Scientist: Which surface of the Bola-like protein does this minibinder cover?

Colleague: A patch where a helix runs beside a beta sheet, along with the neighbouring loops. The binder lays its second and fourth helices across it. Every structure and every effect on binding discussed here is computed, and none is measured.

Scientist: The target sequence is: MAETEPVPTSGVTEHTITTLLQKPATEGGLGEGTKVVKFGDDSGGCGQMLNATIVSESFQGKRSLARHKLVNSALKTDIAKIHAWTATCYTPEEWEKKQTASS

The starting binder is: SEEAVIREIEDAVAKMGIGELNAVQFRILDLASEAEKAGVKLDYEYIFRRVERVIRKNLSGADRAEAINFFRTFFRRLAND

Predicted complex (target, then binder):
Amino acid sequence: MAETEPVPTSGVTEHTITTLLQKPATEGGLGEGTKVVKFGDDSGGCGQMLNATIVSESFQGKRSLARHKLVNSALKTDIAKIHAWTATCYTPEEWEKKQTASS
Amino acid sequence: SEEAVIREIEDAVAKMGIGELNAVQFRILDLASEAEKAGVKLDYEYIFRRVERVIRKNLSGADRAEAINFFRTFFRRLAND
């Protein structure tokens, strides 16, 4: 079981985060096409210091501030369970450009 | 004004305990959102430096390091437009 994911004590995981983000806007989410392309835990697997890179069409035309407000609103109940939350927010177009610019 | 917003942010940070990083994050997002709606231009790199000073004054040891890293990342991401 060398690659078994530990169950974080917070109960917050990439899956719970993704589920909340993928809810439609009418349910407080960012839309079903939303993806978490990176997910990290800076607390040694305790699930208390989480970060993610989120890709969503819902960010189109929005400045970083508005994007972070959308994310934090969608994740409010999960963020309340952990010590620290940070996000990086891209549209699909921005993410694609980021990937090609690094080559 | 930007200075008025910065002072509100500094006050929130000065009053926080280490377990309140997310609550302060929400407060800063609200303050910044209101400022941008009012046409106030915010320099997030400068704001981080002001916040860092408050943290260094009010926290020490591991709590200080954690808070500084948290807000460095937070403001860097806000500035990434």
């Amino acid at each position: 079981m060398a690659e078994t994911e530990p169950v974080p004590t917070s109960g917050v995981t990439e899956h719970t985060i993704t589920t909340l983000l993928q809810k439609p806007a009418t349910e407080g989410g960012l839309g079903e096409g939303t993806k978490v392309v990176k997910f990290g835990d800076d607390s040694g697997g305790c699930g208390q210091m989480l970060n993610a890179t989120i890709v969503s069409e819902s960010f189109q035309g929005k400045r970083s501030l508005a994007r972070h407000k959308l994310v934090n609103s969608a994740l409010k109940t999960d963020i309340a369970k952990i010590h620290a939350w940070t996000a990086t927010c891209y549209t699909p177009e921005e993410w694609e450009k980021k990937q090609t610019a690094s080559s | 004004s930007e200075e008025a917003v910065i002072r509100e942010i500094e006050d929130a940070v000065a009053k926080m305990g280490i377990g309140e990083l997310n609550a302060v994050q929400f407060r800063i997002l609200d303050l910044a959102s209101e400022a941008e709606k009012a046409g106030v231009k915010l320099d997030y790199e400068y704001i981080f430096r002001r916040v860092e000073r408050v943290i260094r004054k009010n926290l020490s040891g591991a709590d200080r390091a954690e808070a500084i890293n948290f807000f460095r990342t937070f403001f860097r991401r806000l500035a990434n437009d």

What happens with Q25N, in the binder's second helix?

Colleague: Predicted binding is weaker. Gln25 hydrogen bonds to the target's Asn72 and to the backbone of Trp85, linking the helix side of the patch to the sheet. Asparagine offers the same amide on a chain one carbon shorter, and it reaches only Asn72. The binder's Leu21 also loses contact with the target's His83. Reach seems to matter here, so Gln25 stays.

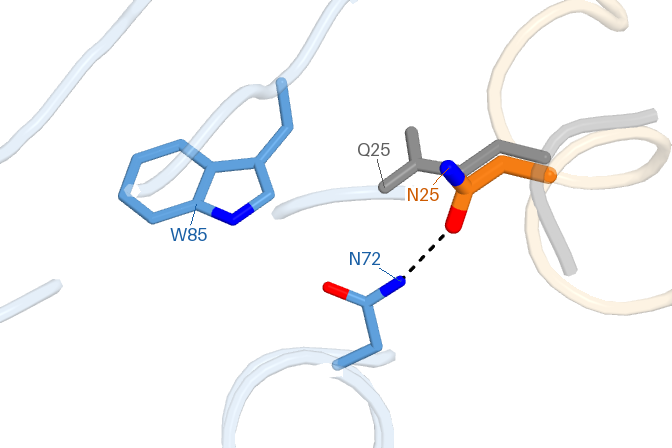
Q25N beside the target's Asn72 and Trp85, with the old side chain gray, the new one orange and target residues blue. Throughout, dashed lines are the polar contacts of just the one model drawn; some don't hold up in repeat predictions, and the text doesn't count them.

Scientist: And N22W, earlier in that helix?

Colleague: It weakens predicted binding. Asn22 hydrogen bonds to the target backbone at Ile79, Ile82 and Trp85, and rests against Ile79 and Ala84. Tryptophan lies against Ile79, Ala80 and His83 and makes a backbone-to-backbone bond with His83, but the asparagine's network is gone. Nearby contacts shuffle too, with the binder's Leu21 and Glu66 no longer packing against His83. A large ring is probably a poor substitute for a small amide that satisfies backbone groups.

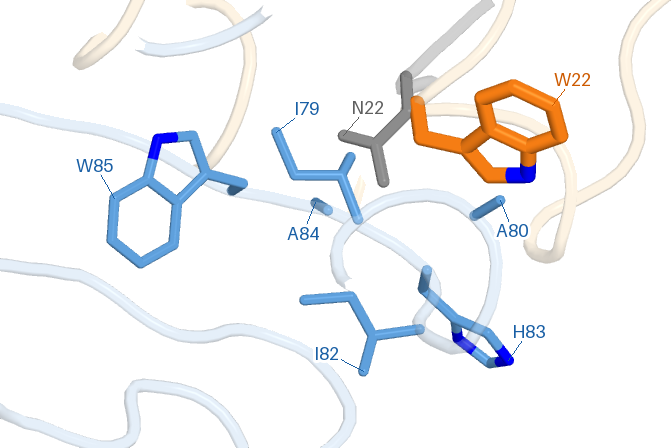
N22W with the target's Ile79, Ala80, Ile82, His83, Ala84 and Trp85.

Scientist: What about F26N/Y46R, in the second and third helices?

Colleague: Predicted binding is stronger, and this becomes the best design so far, with both mutations carried forward. Phe26 lies against the target's Asn72 and Ile79, whereas Asn26 gives up that packing and hydrogen bonds to Asn72. An amide is a plausible partner for another amide. Position 46 has no lasting contact with the target as either tyrosine or arginine, but the mutations arrive together, so neither can take the credit alone.

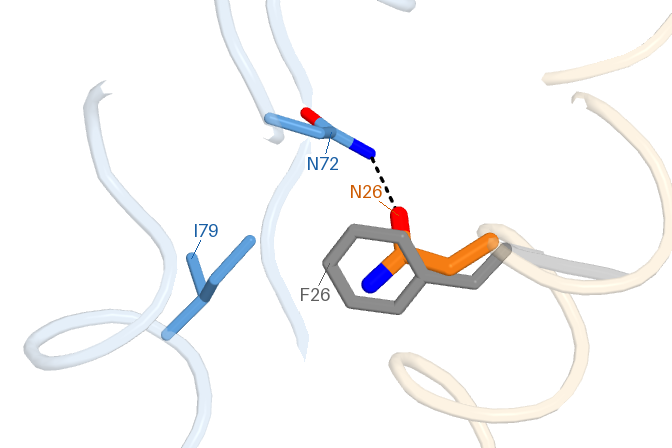
F26N with the target's Asn72 and Ile79.

Scientist: How does L29M/E66Q compare with that design?

Colleague: The pair gives weaker predicted binding. Met29, in the second helix, covers the same target residues as the leucine: Leu65, His68, Lys69 and Asn72. In the fourth helix, Gln66 still touches Met49 but loses the packing and hydrogen bond that glutamate has with His83. Elsewhere, the binder's Glu36 loses its salt bridge to Arg63, and its Leu78 shifts from His68 toward Ser64. The lost polar contacts may explain the result, though this step cannot separate the two mutations.

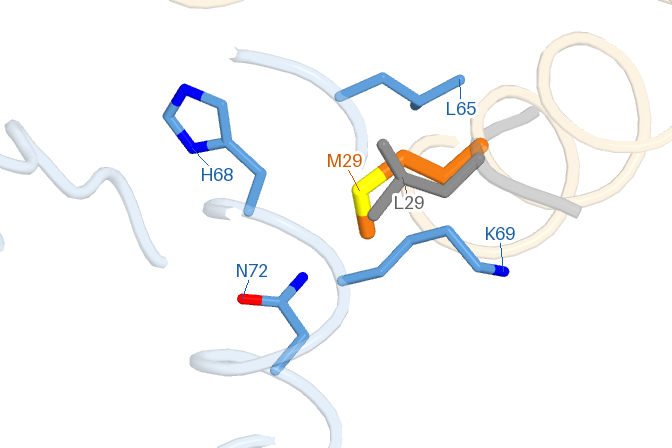
L29M with the target's Leu65, His68, Lys69 and Asn72.

Scientist: What does A32V do in the second helix?

Colleague: Predicted binding is much weaker. Both alanine and valine touch the target's Leu65, so the contacts alone don't explain it. Valine is bulkier, branches close to the backbone and is less comfortable in a helix. My inference is that this spot has little spare room.

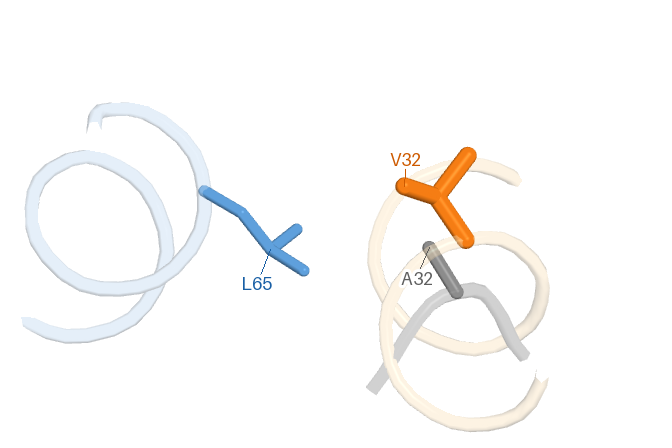
A32V beside the target's Leu65.

Scientist: And N26W/D81Y, in the second helix and at the binder's C-terminus?

Colleague: They make predicted binding far weaker, and the binder has no reliable placement on the target, so I can't describe new contacts. In the best design so far, Asn26 hydrogen bonds to Asn72, while Asp81 forms a salt bridge with Arg63 and hydrogen bonds to Ser64. Bulky aromatic rings would be unlikely to reproduce those interactions, but either mutation, or both, could be responsible.

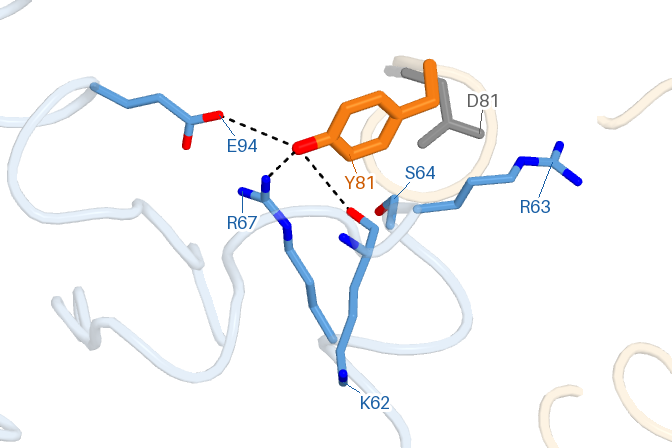
D81Y with the target's Lys62, Arg63, Ser64, Arg67 and Glu94.

Scientist: What comes of L78T, in the fourth helix?

Colleague: A large drop in predicted binding. Leu78 sits against the target's Leu65 and His68, and threonine keeps only Leu65. Being shorter and partly polar, it probably covers this face of the target helix less well than leucine does.

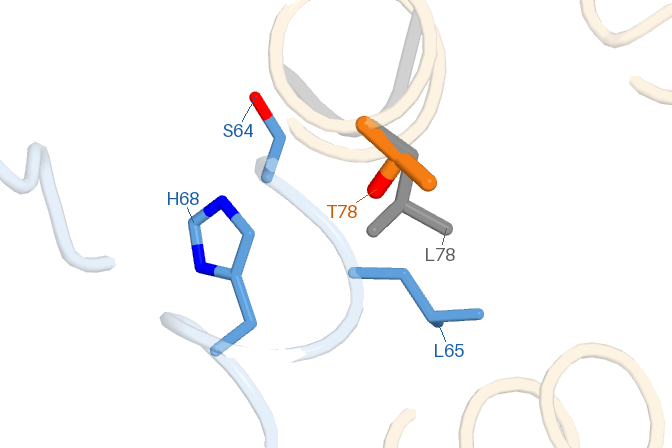
L78T with the target's Ser64, Leu65 and His68.

Scientist: How about D81T?

Colleague: Predicted binding is weaker. Asp81 pairs with the target's Arg63 and hydrogen bonds to both the side chain and backbone of Ser64, near the start of the target helix. Threonine only grazes Ser64. A negative charge generally suits both an arginine and the beginning of a helix, and a neutral hydroxyl apparently can't stand in for it.

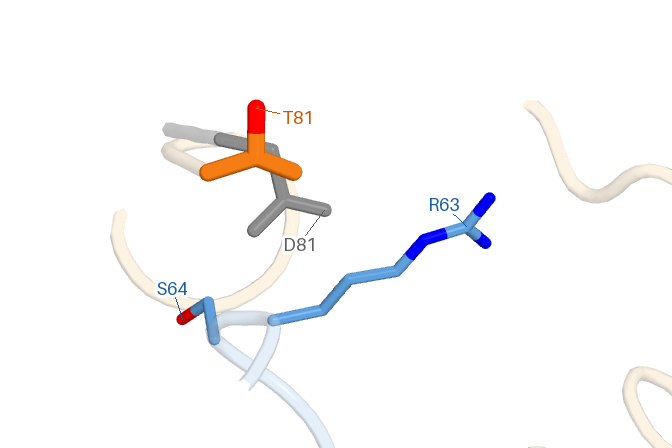
D81T with the target's Arg63 and Ser64.

Scientist: What does E36I do, further along the second helix?

Colleague: This step also weakens predicted binding. Glu36 leans on the target's Leu65 while its carboxylate makes a salt bridge with Arg63. Isoleucine keeps the Leu65 contact but has no charge, which suggests that nonpolar packing is only part of this position's job.

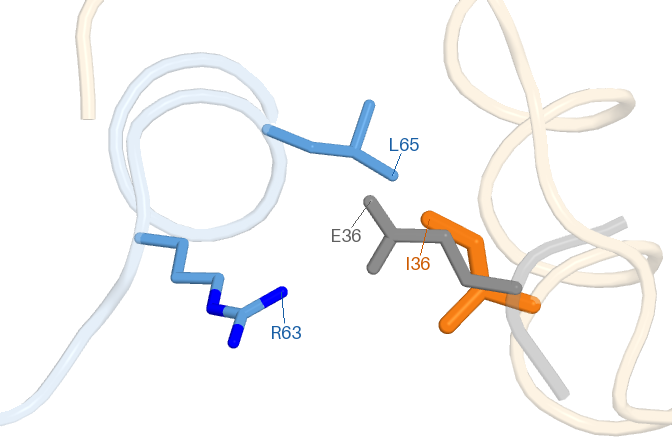
E36I with the target's Arg63 and Leu65.

Scientist: And R77E, in the fourth helix?

Colleague: Predicted binding comes out stronger, so Glu77 joins the best design so far. Arg77 touches the target's His68 and Thr88, hydrogen bonds to Thr88 and the Ala87 backbone, and uses its own backbone to bond to Ser64. Glutamate keeps the Ser64 and Thr88 interactions but drops those with His68 and Ala87 in this comparison, while the binder's Phe70 gains contact with Thr86.

Scientist: Why would that exchange help?

Colleague: The contacts don't settle it. The patch includes the positively charged Arg63 and Lys69, so replacing a positive charge with a negative one may improve the overall electrostatic match, even without a new salt bridge.

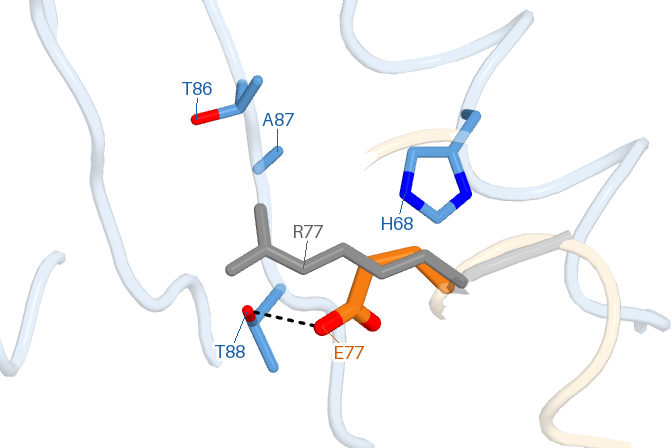
R77E with the target's His68, Thr86, Ala87 and Thr88.

Scientist: What happens with A32P?

Colleague: Predicted binding falls sharply. Proline still touches the target's Leu65, but the binder's neighbouring Ser33 loses contact with Lys69. Proline lacks the backbone NH that a helix needs and may distort it. Like valine, it is bulkier than alanine near the backbone and less suited to a helix, which could account for both results.

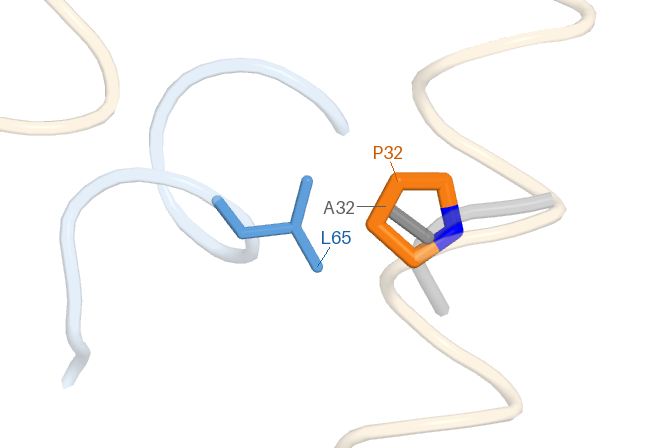
A32P beside the target's Leu65.

Scientist: And E36K?

Colleague: With lysine there, predicted binding is far weaker. The salt bridge to the target's Arg63 disappears, and the packing against Leu65 dwindles to a faint touch. Lysine also brings a positive charge near the arginine, so repulsion is a likely reason it costs more than neutral isoleucine.

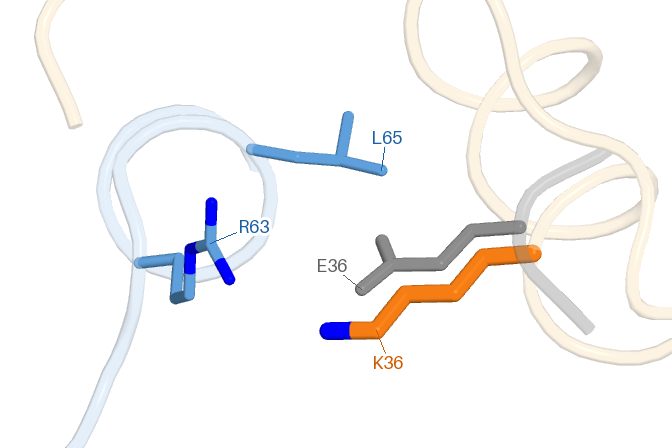
E36K with the target's Arg63 and Leu65.

Scientist: How does E36I fare now that the binder carries Glu77?

Colleague: Again, predicted binding is weaker. Isoleucine holds on to the target's Leu65 and forfeits the Arg63 salt bridge, and this time the binder's Phe70 also loses Thr86. The added acid at position 77 doesn't appear to replace the one at 36.

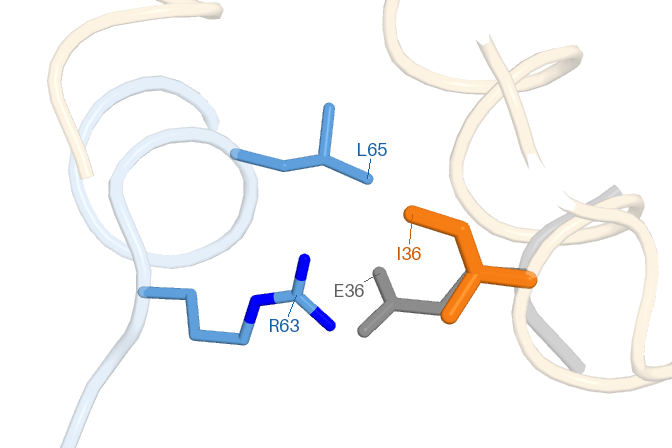
E36I in the Glu77 design, with the target's Arg63 and Leu65.

Scientist: What about L78G?

Colleague: Predicted binding becomes much weaker. Glycine has no side chain to set against the target's Leu65 and His68, and it only brushes Ser64. The binder shifts position: its Leu29, Tyr44 and Phe74 come into contact with Leu65, while Glu36 loses both Arg63 and Leu65, and Asp81 stops packing against Arg63. Together with the threonine result, this suggests that leucine's nonpolar bulk helps seat the binder.

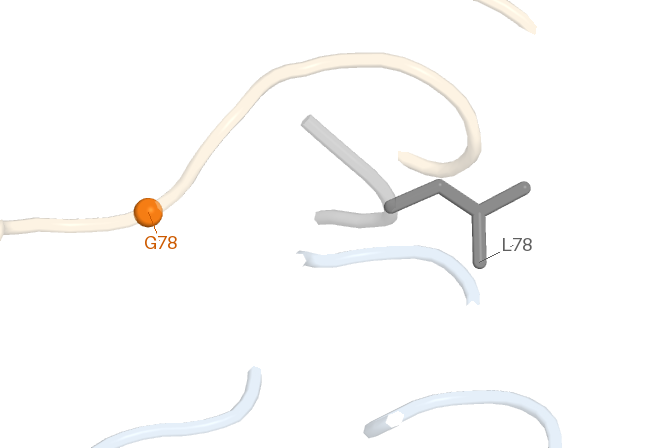
L78G, with the old binder laid onto the new pose and no target residue near enough to draw.

Scientist: And E66D, in the fourth helix?

Colleague: The result is weaker predicted binding. Glutamate and aspartate both touch the target's Met49, and the visible difference is that the binder's Leu21 loses His83. The charge is unchanged, so the shorter side chain may fit this edge of the interface less well, though the contacts offer only a partial explanation.

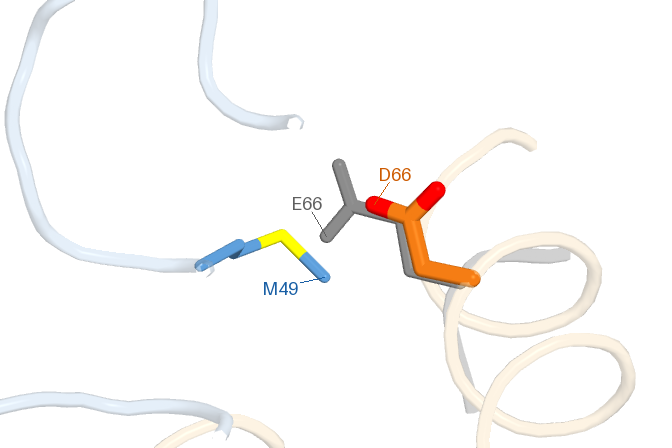
E66D beside the target's Met49.

Scientist: What does L59F do, in the loop before the fourth helix?

Colleague: It strengthens predicted binding, and Phe59 is carried into the best design so far. Neither leucine nor phenylalanine makes a persistent contact with the target, so the interface doesn't explain the gain. The ring might improve the binder's own packing, but that is conjecture.

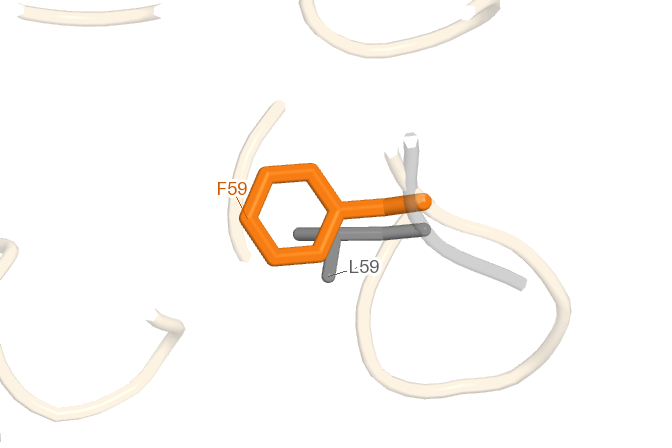
L59F, with no target residue near enough to draw.

Scientist: And L21M/A32V, both in the second helix?

Colleague: Predicted binding is far weaker. Leu21 rests against the target's His83, whereas methionine only skims His83 and Ala84, and the binder's Glu66 loses its packing and hydrogen bond with His83. Val32 touches Leu65 as alanine does. A32V alone causes a large predicted loss in the earlier design, so it may explain much of this one, leaving methionine's share uncertain.

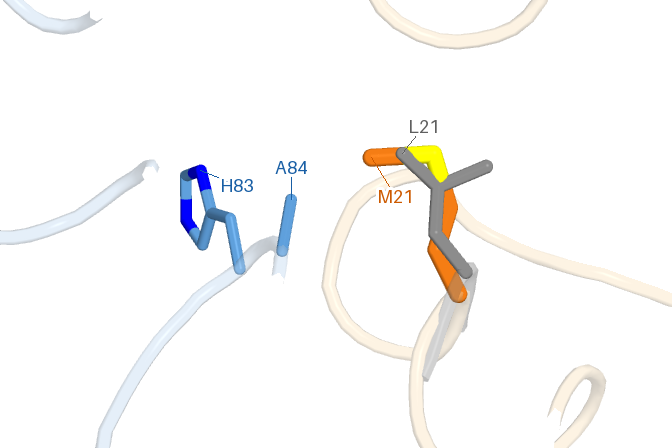
L21M with the target's His83 and Ala84.

Scientist: Which design is best overall?

Colleague: The one carrying F26N/Y46R/L59F/R77E. Its predicted binding is much stronger than the starting design's, and its interface is modelled with confidence. Its sequence is: SEEAVIREIEDAVAKMGIGELNAVQNRILDLASEAEKAGVKLDYERIFRRVERVIRKNFSGADRAEAINFFRTFFRELAND

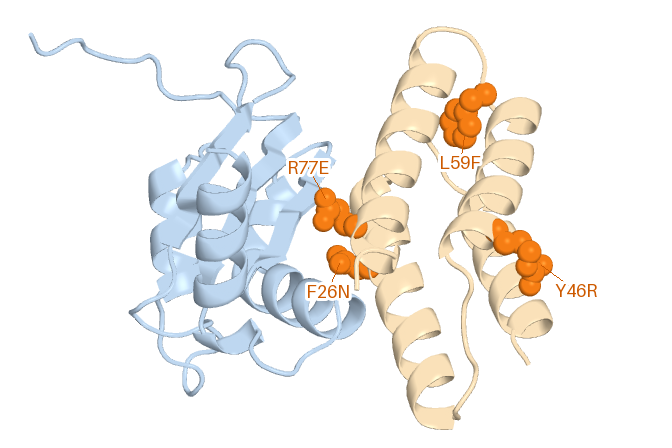
The whole final complex, with the target pale blue, the binder pale orange and the side chains that differ from the start as orange spheres.

Scientist: So what does this target want from a binder?

Colleague: The predictions favor acidic side chains facing its positive charges. The binder's Glu36 and Asp81 pair with Arg63, and Asp30 pairs with Lys69, although position 30 is never varied. At position 77, beside Thr88, glutamate is preferred to arginine. Along the target helix, they favor leucine at binder position 78 against Leu65 and His68, a small alanine at 32 against Leu65, and Leu29 retained over His68, Lys69 and Asn72.

Toward the sheet, the favored side chains are amides of the right length: Asn22 for the backbone of Ile79, Ile82 and Trp85, and Gln25 to span Asn72 and Trp85. Asn26 also bonds to Asn72, though its benefit is not separated from that of Arg46. Leu21 and Glu66 hold the edge at His83, while Phe70 and Thr73 cover Thr86. Away from the interface, phenylalanine is favored at 59.

The predictions argue against removing or reversing the negative charges near Arg63, shrinking Leu78, putting valine or proline at 32, shortening Gln25 or Glu66, and replacing Asn22 with a bulky ring.